Reading a nanobody interface with a 4Fe-4S ferredoxin

How does a binder cover a surface where greasy side chains lie among charges and polar backbone groups? That is the problem at this site on a 4Fe-4S ferredoxin. Much of it is made of loops, and the target's Phe47, Pro49, Phe75 and Phe83 share the space with Glu46, Gln50 and Lys76.

Target sequence: MSEENEEEDLTRRRLLKLAERQKIKLPRGKVIIIKDRCKGCGFCIEFCPQGVLVQSEEFNALGYHPPKLVEEPPFKVCINCSFCTSICPEFAIFSIPLEEEEEKEYG

Starting nanobody: QVQLVETGGGLVQPGGSLRLSCTASGFISSYSTENWVRQAPGKGLEWLSSIIVYIGMILYADSVKGRFTISRDNAKNTLYLQMNSLQPDDTAVYFCAKLDRLSPYYSEHYWGQGTQVTVSS

In silico complex, binder last:
Amino acid sequence: MSEENEEEDLTRRRLLKLAERQKIKLPRGKVIIIKDRCKGCGFCIEFCPQGVLVQSEEFNALGYHPPKLVEEPPFKVCINCSFCTSICPEFAIFSIPLEEEEEKEYG
Amino acid sequence: QVQLVETGGGLVQPGGSLRLSCTASGFISSYSTENWVRQAPGKGLEWLSSIIVYIGMILYADSVKGRFTISRDNAKNTLYLQMNSLQPDDTAVYFCAKLDRLSPYYSEHYWGQGTQVTVSS
């Protein structure tokens, strides 16, 4: 019982590590944040399907903390779904495709 | 501890079809992103398709777009991959992988052990 669980857990970690090392090419996106429109409601953070938006520590001109992108490859990454755009009441965040050349530079 | 099990692999002739299933041994929330990935012999991992469950958004790799269809049965919490027009270079071990977003700041990653698909005459 415990040996089977440990073997399965080790296999899972190995596969995740391999996926990370080989840089599996998900359809990646990035976010554009118009920081001074943000009023800190947190909807984009709460409902990001990939869980890749967090509250930043900076203050914008209105005194709110805008979101920032924090990724954990290979799967916890922005995939350009645009849900953050649709849910933001202030129109302060947009997703766009990450180009292959940009991905290499960032990665 | 959730375990994923893929089924539905096998041997098929070129032009044939297979339907893969991925079942979980435990709870996966509706805030999951669910994926199919494959590994051909001697090759690295290739992402094929994703479904973002709670918004229903579906993504495909260019190599399988139009031939493969990802879907879910929400009542059974089961992920599917319908594969049509299979060719020899689709031969691989096929894995499901799920990112279950448990909170805004915490997710769990789950992988299956894979199912073999072989396309040959």
């Amino acid at each position: 019982m415990s040996e089977e669980n440990e073997e399965e857990d080790l296999t899972r970690r190995r596969l995740l590590k391999l996926a990370e090392r080989q840089k599996i090419k998900l359809p990646r996106g990035k976010v554009i944040i118009i920081k001074d429109r943000c009023k800190g409601c947190g909807f984009c953070i709460e409902f990001c399907p990939q869980g890749v938006l967090v509250q930043s520590e900076e203050f914008n001109a209105l005194g709110y903390h805008p979101p920032k992108l924090v990724e954990e490859p290979p799967f916890k990454v922005c995939i350009n779904c645009s849900f953050c755009t649709s849910i933001c009441p202030e129109f302060a965040i947009f997703s766009i495709p990450l180009e292959e050349e940009e991905e290499k530079e960032y990665g | 501890q959730v375990q994923l099990v893929e089924t539905g692999g096998g041997l098929v002739q070129p032009g044939g079809s297979l339907r893969l299933s991925c079942t979980a041994s435990g709870f996966i929330s509706s805030y999951s992103t669910e994926n199919w990935v494959r590994q051909a012999p001697g090759k690295g991992l290739e992402w094929l398709s994703s479904i973002i469950v709670y918004i229903g958004m579906i993504l495909y790799a260019d190599s399988v777009k139009g031939r493969f269809t990802i879907s879910r049965d929400n009542a059974k919490n089961t992920l599917y991959l319908q594969m049509n027009s299979l060719q020899p270079d689709d031969t691989a071990v096929y894995f499901c992988a799920k990112l279950d977003r448990l909170s805004p700041y915490y997710s769990e990653h789950y992988w299956g052990q894979g199912t073999q698909v072989t396309v040959s005459s």

All structures and binding changes here come from computation, and none is measured in the lab. Residues are numbered sequentially along each chain, not by an antibody scheme. Each mutant is built from and compared with the reference, the best design so far, beginning with the starting nanobody.

What happens when the binder takes T33H in CDR1 together with S107D in CDR3?

Result: The pair is predicted to weaken binding. In the reference, Thr33 hydrogen-bonds to the target's Gln50, while Ser107 only grazes its Lys76. The mutant cannot be placed reliably on the target, so its contacts are unknown, and neither substitution can be blamed alone.

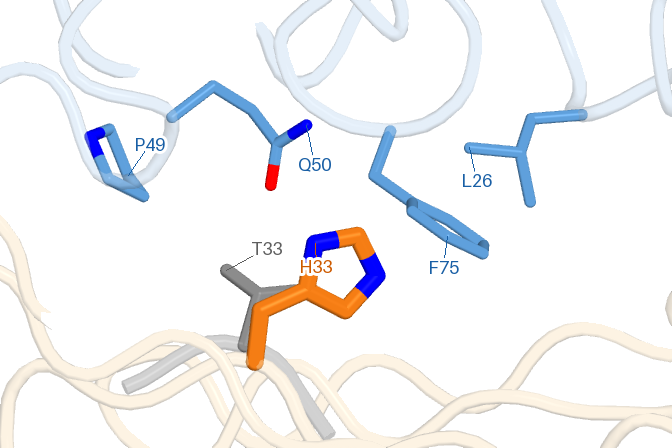
T33H near Gln50 and Phe75, with the old side chain gray, the new one orange and target residues blue. Throughout, dashed lines are the polar contacts of just the one model drawn; some don't hold up in repeat predictions, and the text doesn't count them.

How does the binder fare with I28T in CDR1 and Y54I in CDR2?

Result: This mutant is expected to be a stronger binder and becomes the reference. Position 28 has no consistent contact before or after. Tyr54 lay against the target's Phe47 and Phe83, whereas Ile54 meets Pro49, and the binder's Tyr31 now settles against Phe47 and Pro49. The smaller residue may make room for Tyr31, though the two substitutions are not tested separately.

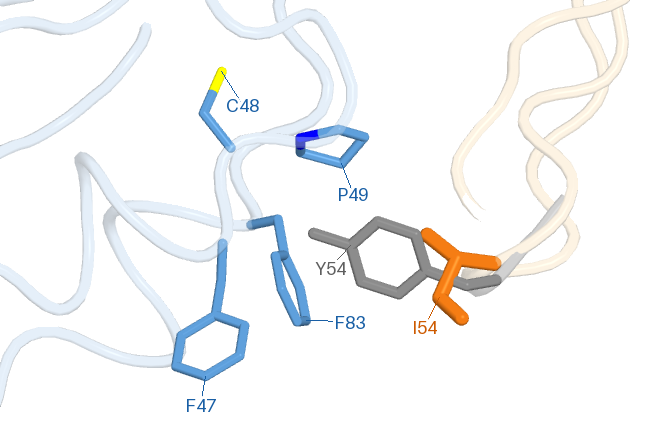
Y54I beside the target's Phe47, Pro49 and Phe83.

What if Y31D puts a carboxylate in place of that CDR1 ring?

Result: The substitution is predicted to diminish binding. Asp31 keeps no stable contact where tyrosine covered the target's Phe47 and Pro49. The binder shifts, bringing its Arg101 against those residues but taking its Ala97 and Leu99 off the target's Phe75. A short, charged side chain probably suits this nonpolar patch poorly.

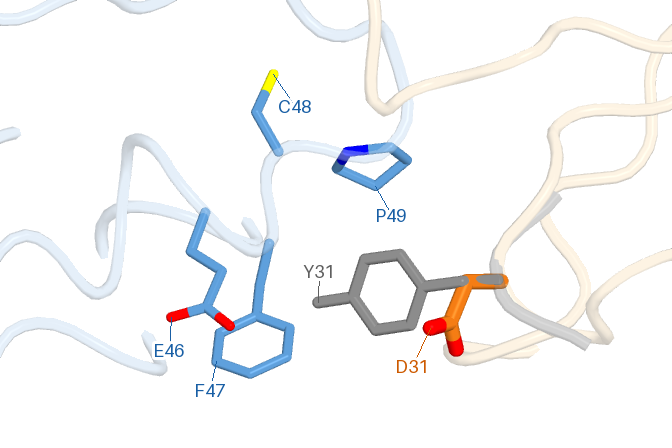
Y31D with the target's Glu46, Phe47 and Pro49.

What follows from combining T33R with A97S in CDR3?

Result: Together they are predicted to weaken binding sharply. Thr33 had bonded to the target's Gln50 and Ala97 had touched its Phe75, but no dependable arrangement emerges for the mutant. Crowding by arginine or added polarity beside the ring could be responsible.

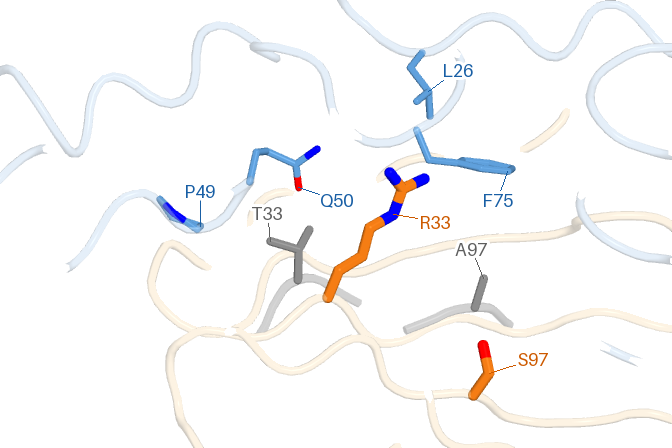
T33R and A97S around the target's Gln50 and Phe75.

And T33S alone, which keeps the hydroxyl and drops a methyl group?

Result: It is predicted to boost binding and is carried forward. Ser33 only brushes the target's Gln50 and Phe75, without threonine's hydrogen bond. The binder's Met57 gains contact with the target's Ile79, while its Ile52 leaves Pro49. These exchanges do not clearly explain the gain.

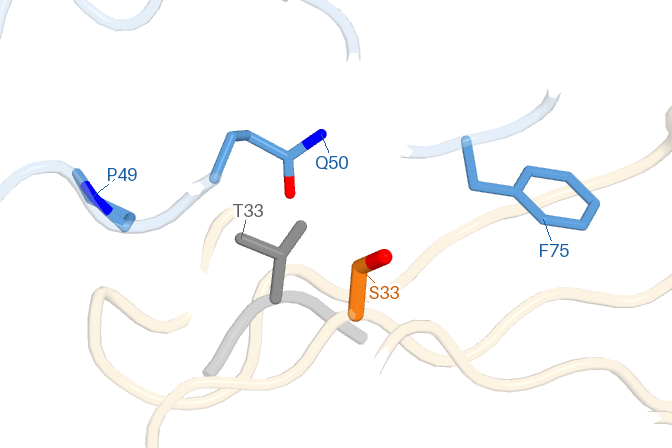
T33S next to the target's Pro49, Gln50 and Phe75.

What does I55T do in CDR2?

Result: The mutant is expected to be a much weaker binder. Ile55 spans the target's Pro49, Cys81 and Phe83, but threonine reaches only Phe83. Among other rearrangements, the binder's Tyr31 loses Pro49 and its Asn35 loses Phe75. A smaller, more polar residue seems to leave this hydrophobic patch underfilled.

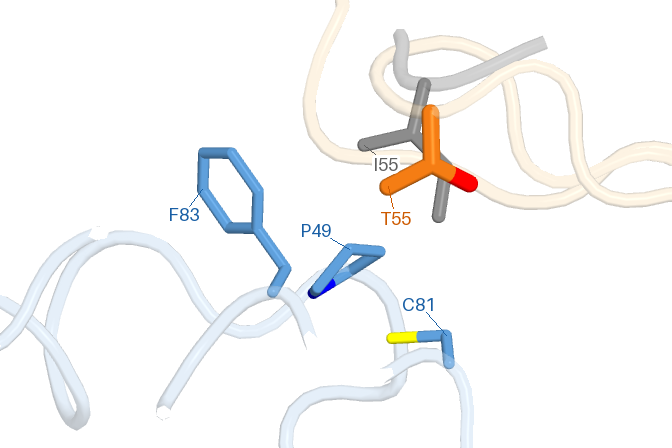
I55T facing the target's Pro49, Cys81 and Phe83.

Suppose Y31T is paired with H109N in CDR3. What then?

Result: Binding is predicted to diminish greatly. Tyr31 had covered the target's Phe47, Cys48 and Pro49. His109 had rested on the target's Leu16, Pro74 and Phe75 and hydrogen-bonded to the Phe75 backbone. Two rings go at once, and with no trustworthy model of the complex, their contributions cannot be separated.

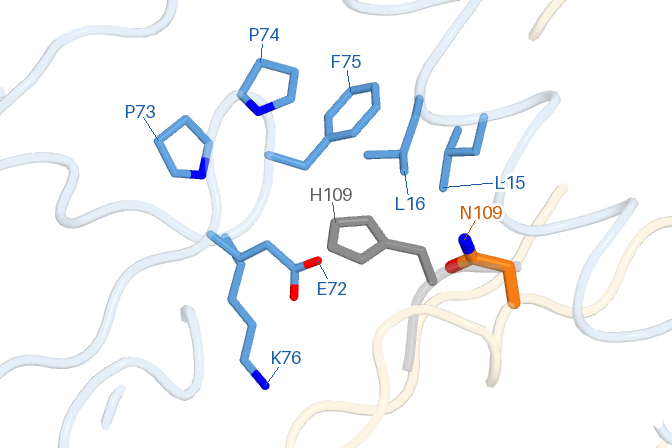
H109N among the target's Leu16, Pro74 and Phe75.

How about Y31H with S107Q?

Result: This combination is predicted to weaken binding severely. In the reference, Tyr31 lies over the target's Phe47 to Pro49, and Ser107 sits against its Lys76. The mutant's placement is uncertain. Histidine may be too polar a substitute for tyrosine, or glutamine too long for its space.

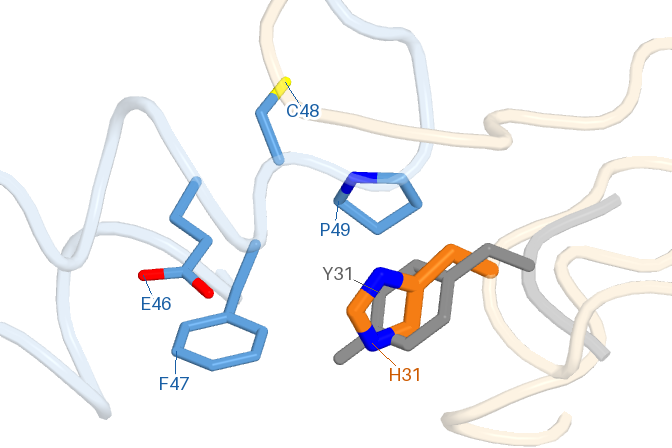
Y31H alongside the target's Phe47, Cys48 and Pro49.

What comes of I55V, which stays hydrophobic with one carbon fewer?

Result: A much weaker binder is expected. Like threonine, valine retains the target's Phe83 but gives up Pro49 and Cys81, and the binder's Tyr31 again loses Pro49. Since the polar and nonpolar short residues behave alike, reach probably matters here, and hydrophobicity alone is not enough.

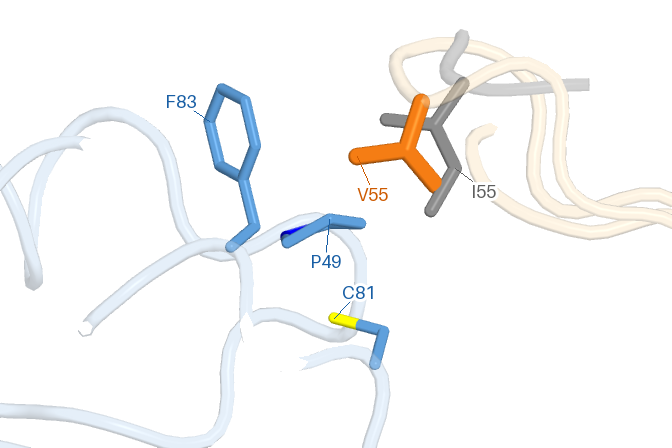
I55V with the target's Pro49, Cys81 and Phe83.

What is the effect of removing a hydroxyl from CDR3 with Y105F?

Result: Predicted binding is essentially unchanged, and the reference keeps Tyr105. Tyrosine touches the target's Ile45 and Val54, while phenylalanine holds no lasting contact. The binder's Arg101 adds a hydrogen bond to the Ile45 backbone, which may compensate, or position 105 may simply contribute little.

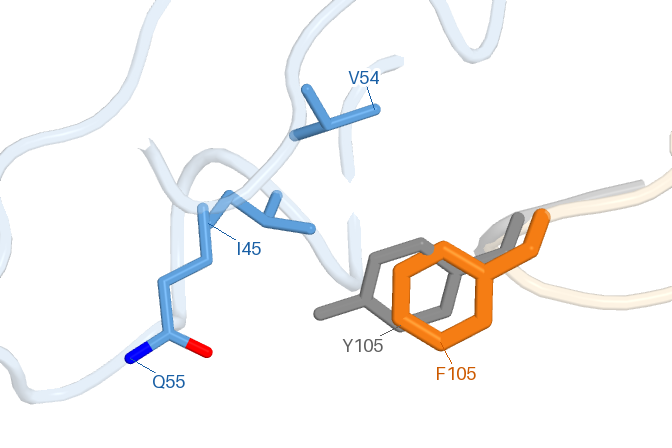
Y105F near the target's Ile45, Val54 and Gln55.

How does the binder respond to R101L, also in CDR3?

Result: The substitution is predicted to diminish binding steeply. Arg101 hydrogen-bonds to the backbone of the target's Glu46 and Cys48 and lies against Gly51. A leucine side chain cannot donate such bonds, which is a likely cause, although the mutant yields no reliable complex to inspect.

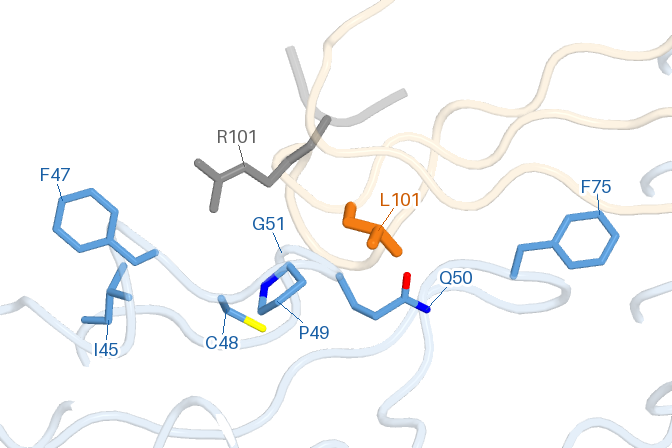
R101L, overlaid on the reference pose, by the target's Cys48 and Gly51.

Where do I55E and S107Q together lead?

Result: The mutant is expected to bind far more weakly, and its position on the target is unresolved. Glutamate would bring a charge to the target's Pro49, Cys81 and Phe83, which is plausibly costly. Yet S107Q, beside the target's Lys76, is never tested alone and may share the responsibility.

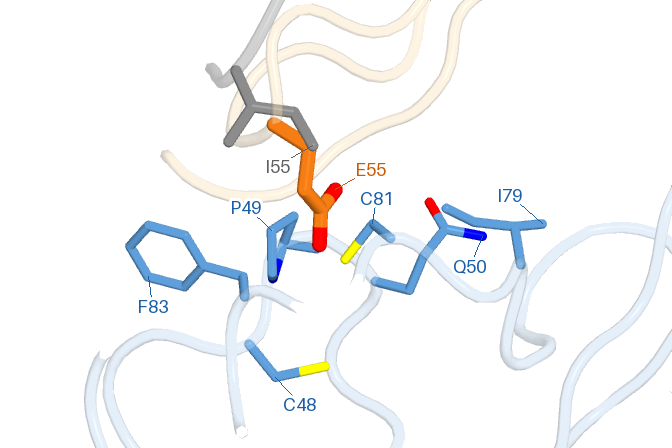
I55E, overlaid on the reference pose, by the target's Pro49, Cys81 and Phe83.

What changes when I54M places a longer, flexible chain in CDR2?

Result: Binding is predicted to stay about level, so Ile54 remains. Methionine extends from the target's Pro49 to Phe47 and Phe83, but the binder's Tyr31 loses Phe47 and Pro49. The two binder residues appear to compete for one surface, so extra contact by one need not be a net gain.

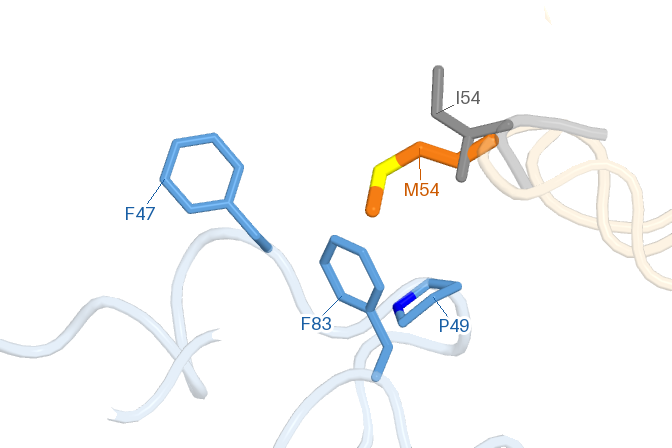
I54M against the target's Phe47, Pro49 and Phe83.

What about H109T on its own?

Result: It is predicted to strengthen binding, and this mutant becomes the reference. Thr109 keeps contact with the target's Phe75 but gives up Leu16, Pro74 and the backbone hydrogen bond. Meanwhile the binder's Ser33 bonds to Gln50, and its framework Leu45 moves from the target's Leu18, Ala19 and Gln22 to Glu20 and Arg21. The local losses do not explain the gain, which may come from this wider resettling.

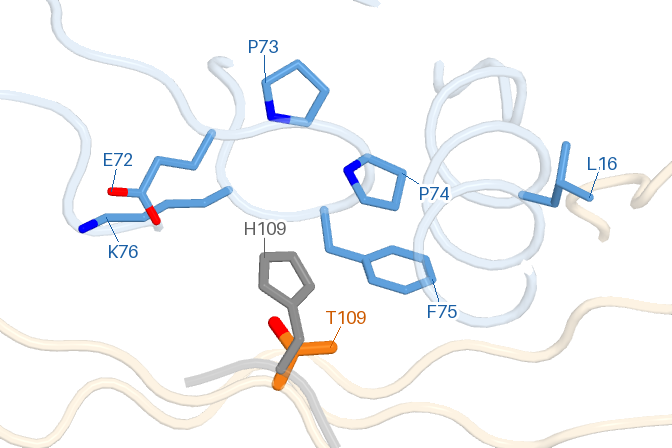
H109T near the target's Leu16, Pro74 and Phe75.

How do S33G and I54T act in combination?

Result: They are predicted to weaken binding markedly. Gly33 lacks the hydroxyl that bonded to the target's Gln50, and Thr54 scarcely reaches its Pro49. The binder's Tyr31 also leaves Pro49, and its Leu99 leaves Phe75. Polar and nonpolar contacts go together, so either substitution could matter.

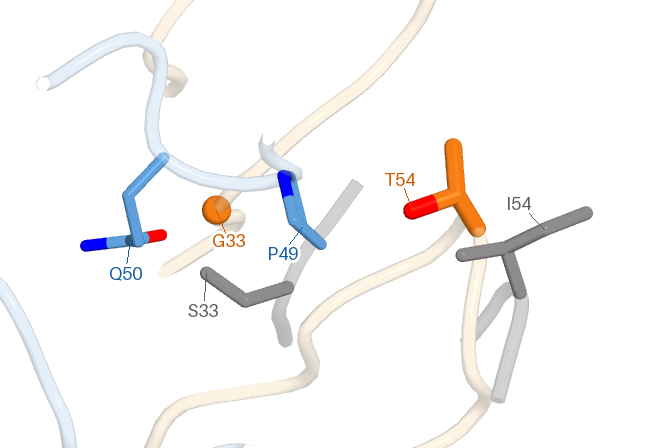
S33G and I54T beside the target's Pro49 and Gln50.

What if R101N replaces the arginine with a neutral amide?

Result: This is expected to be a far weaker binder. Asn101 still bonds to the backbone of the target's Glu46, but the Cys48 bond and the Gly51 contact disappear. Taken with R101L, this suggests that the site needs arginine's length and multiple donors, and perhaps its charge.

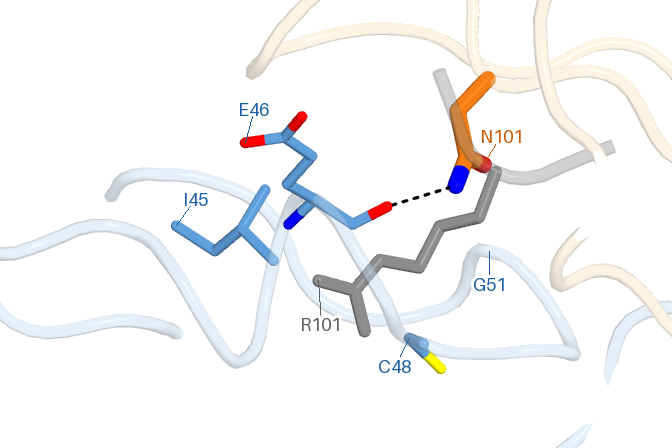
R101N by the target's Glu46, Cys48 and Gly51, with the reference overlaid on the mutant's pose.

Does S30I in CDR1 move binding one way or the other?

Result: Predicted binding holds roughly steady, and the substitution is not kept. Neither serine nor isoleucine engages the target consistently, so the added hydrophobic surface apparently has no partner. The binder's Tyr31 loses the target's Pro49 here with little evident cost.

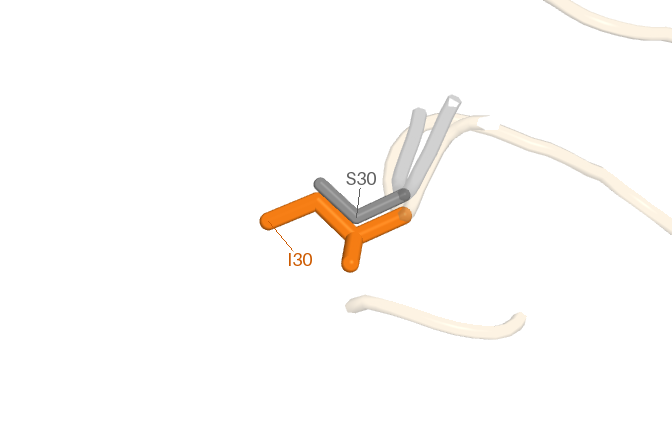
S30I, with no target residue close enough to draw.

What happens when I55W introduces a large aromatic ring?

Result: Binding is predicted to diminish substantially. Trp55 touches the target's Phe47 and Pro49 and hydrogen-bonds to the Phe47 backbone, but abandons Cys81 and Phe83. The binder's Tyr31 and Ile54 both lose Pro49. The ring seems to displace its neighbours while leaving isoleucine's place unfilled.

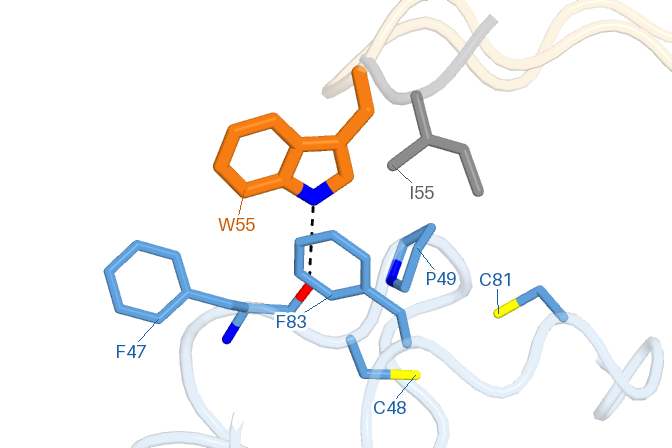
I55W among the target's Phe47, Pro49, Cys81 and Phe83.

The best design of the series carries I28T, T33S, Y54I and H109T. It is expected to be a much stronger binder than the starting nanobody, and its interface is modelled with confidence.

Final nanobody: QVQLVETGGGLVQPGGSLRLSCTASGFTSSYSSENWVRQAPGKGLEWLSSIIVIIGMILYADSVKGRFTISRDNAKNTLYLQMNSLQPDDTAVYFCAKLDRLSPYYSETYWGQGTQVTVSS

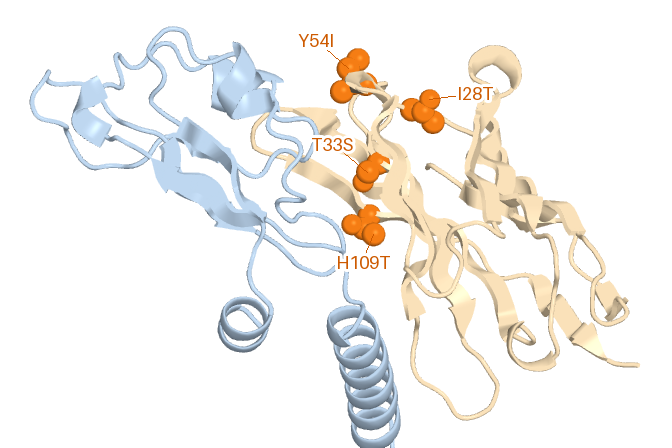
The whole final complex, with the target pale blue, the binder pale orange and side chains that differ from the start as orange spheres.

So what does this target want from a binder? Around the target's Phe47, Pro49, Cys81 and Phe83, the predictions favor closely fitted nonpolar cover from the binder's Tyr31, Ile54 and Ile55. Isoleucine outperforms both shorter and bulkier residues at 55, whereas 54 also accepts methionine. Beside this patch, they favor Arg101 to bridge the backbone of the target's Glu46 and Cys48, and a small hydroxyl residue at 33, preferably serine, facing Gln50.

The target's Phe75 forms another centre, surrounded by the binder's Asn35, Val37, Ala97, Leu99, Thr109 and Trp111, with threonine preferred to histidine at 109. The binder's framework Leu45 and Trp47 extend the interface, though no mutant tests them, and positions 30 and 105 tolerate the substitutions tried. The predictions argue against putting aspartate at 31, resizing Ile55 or replacing Arg101, and they give no reward for bulk that merely takes contacts from a neighbour.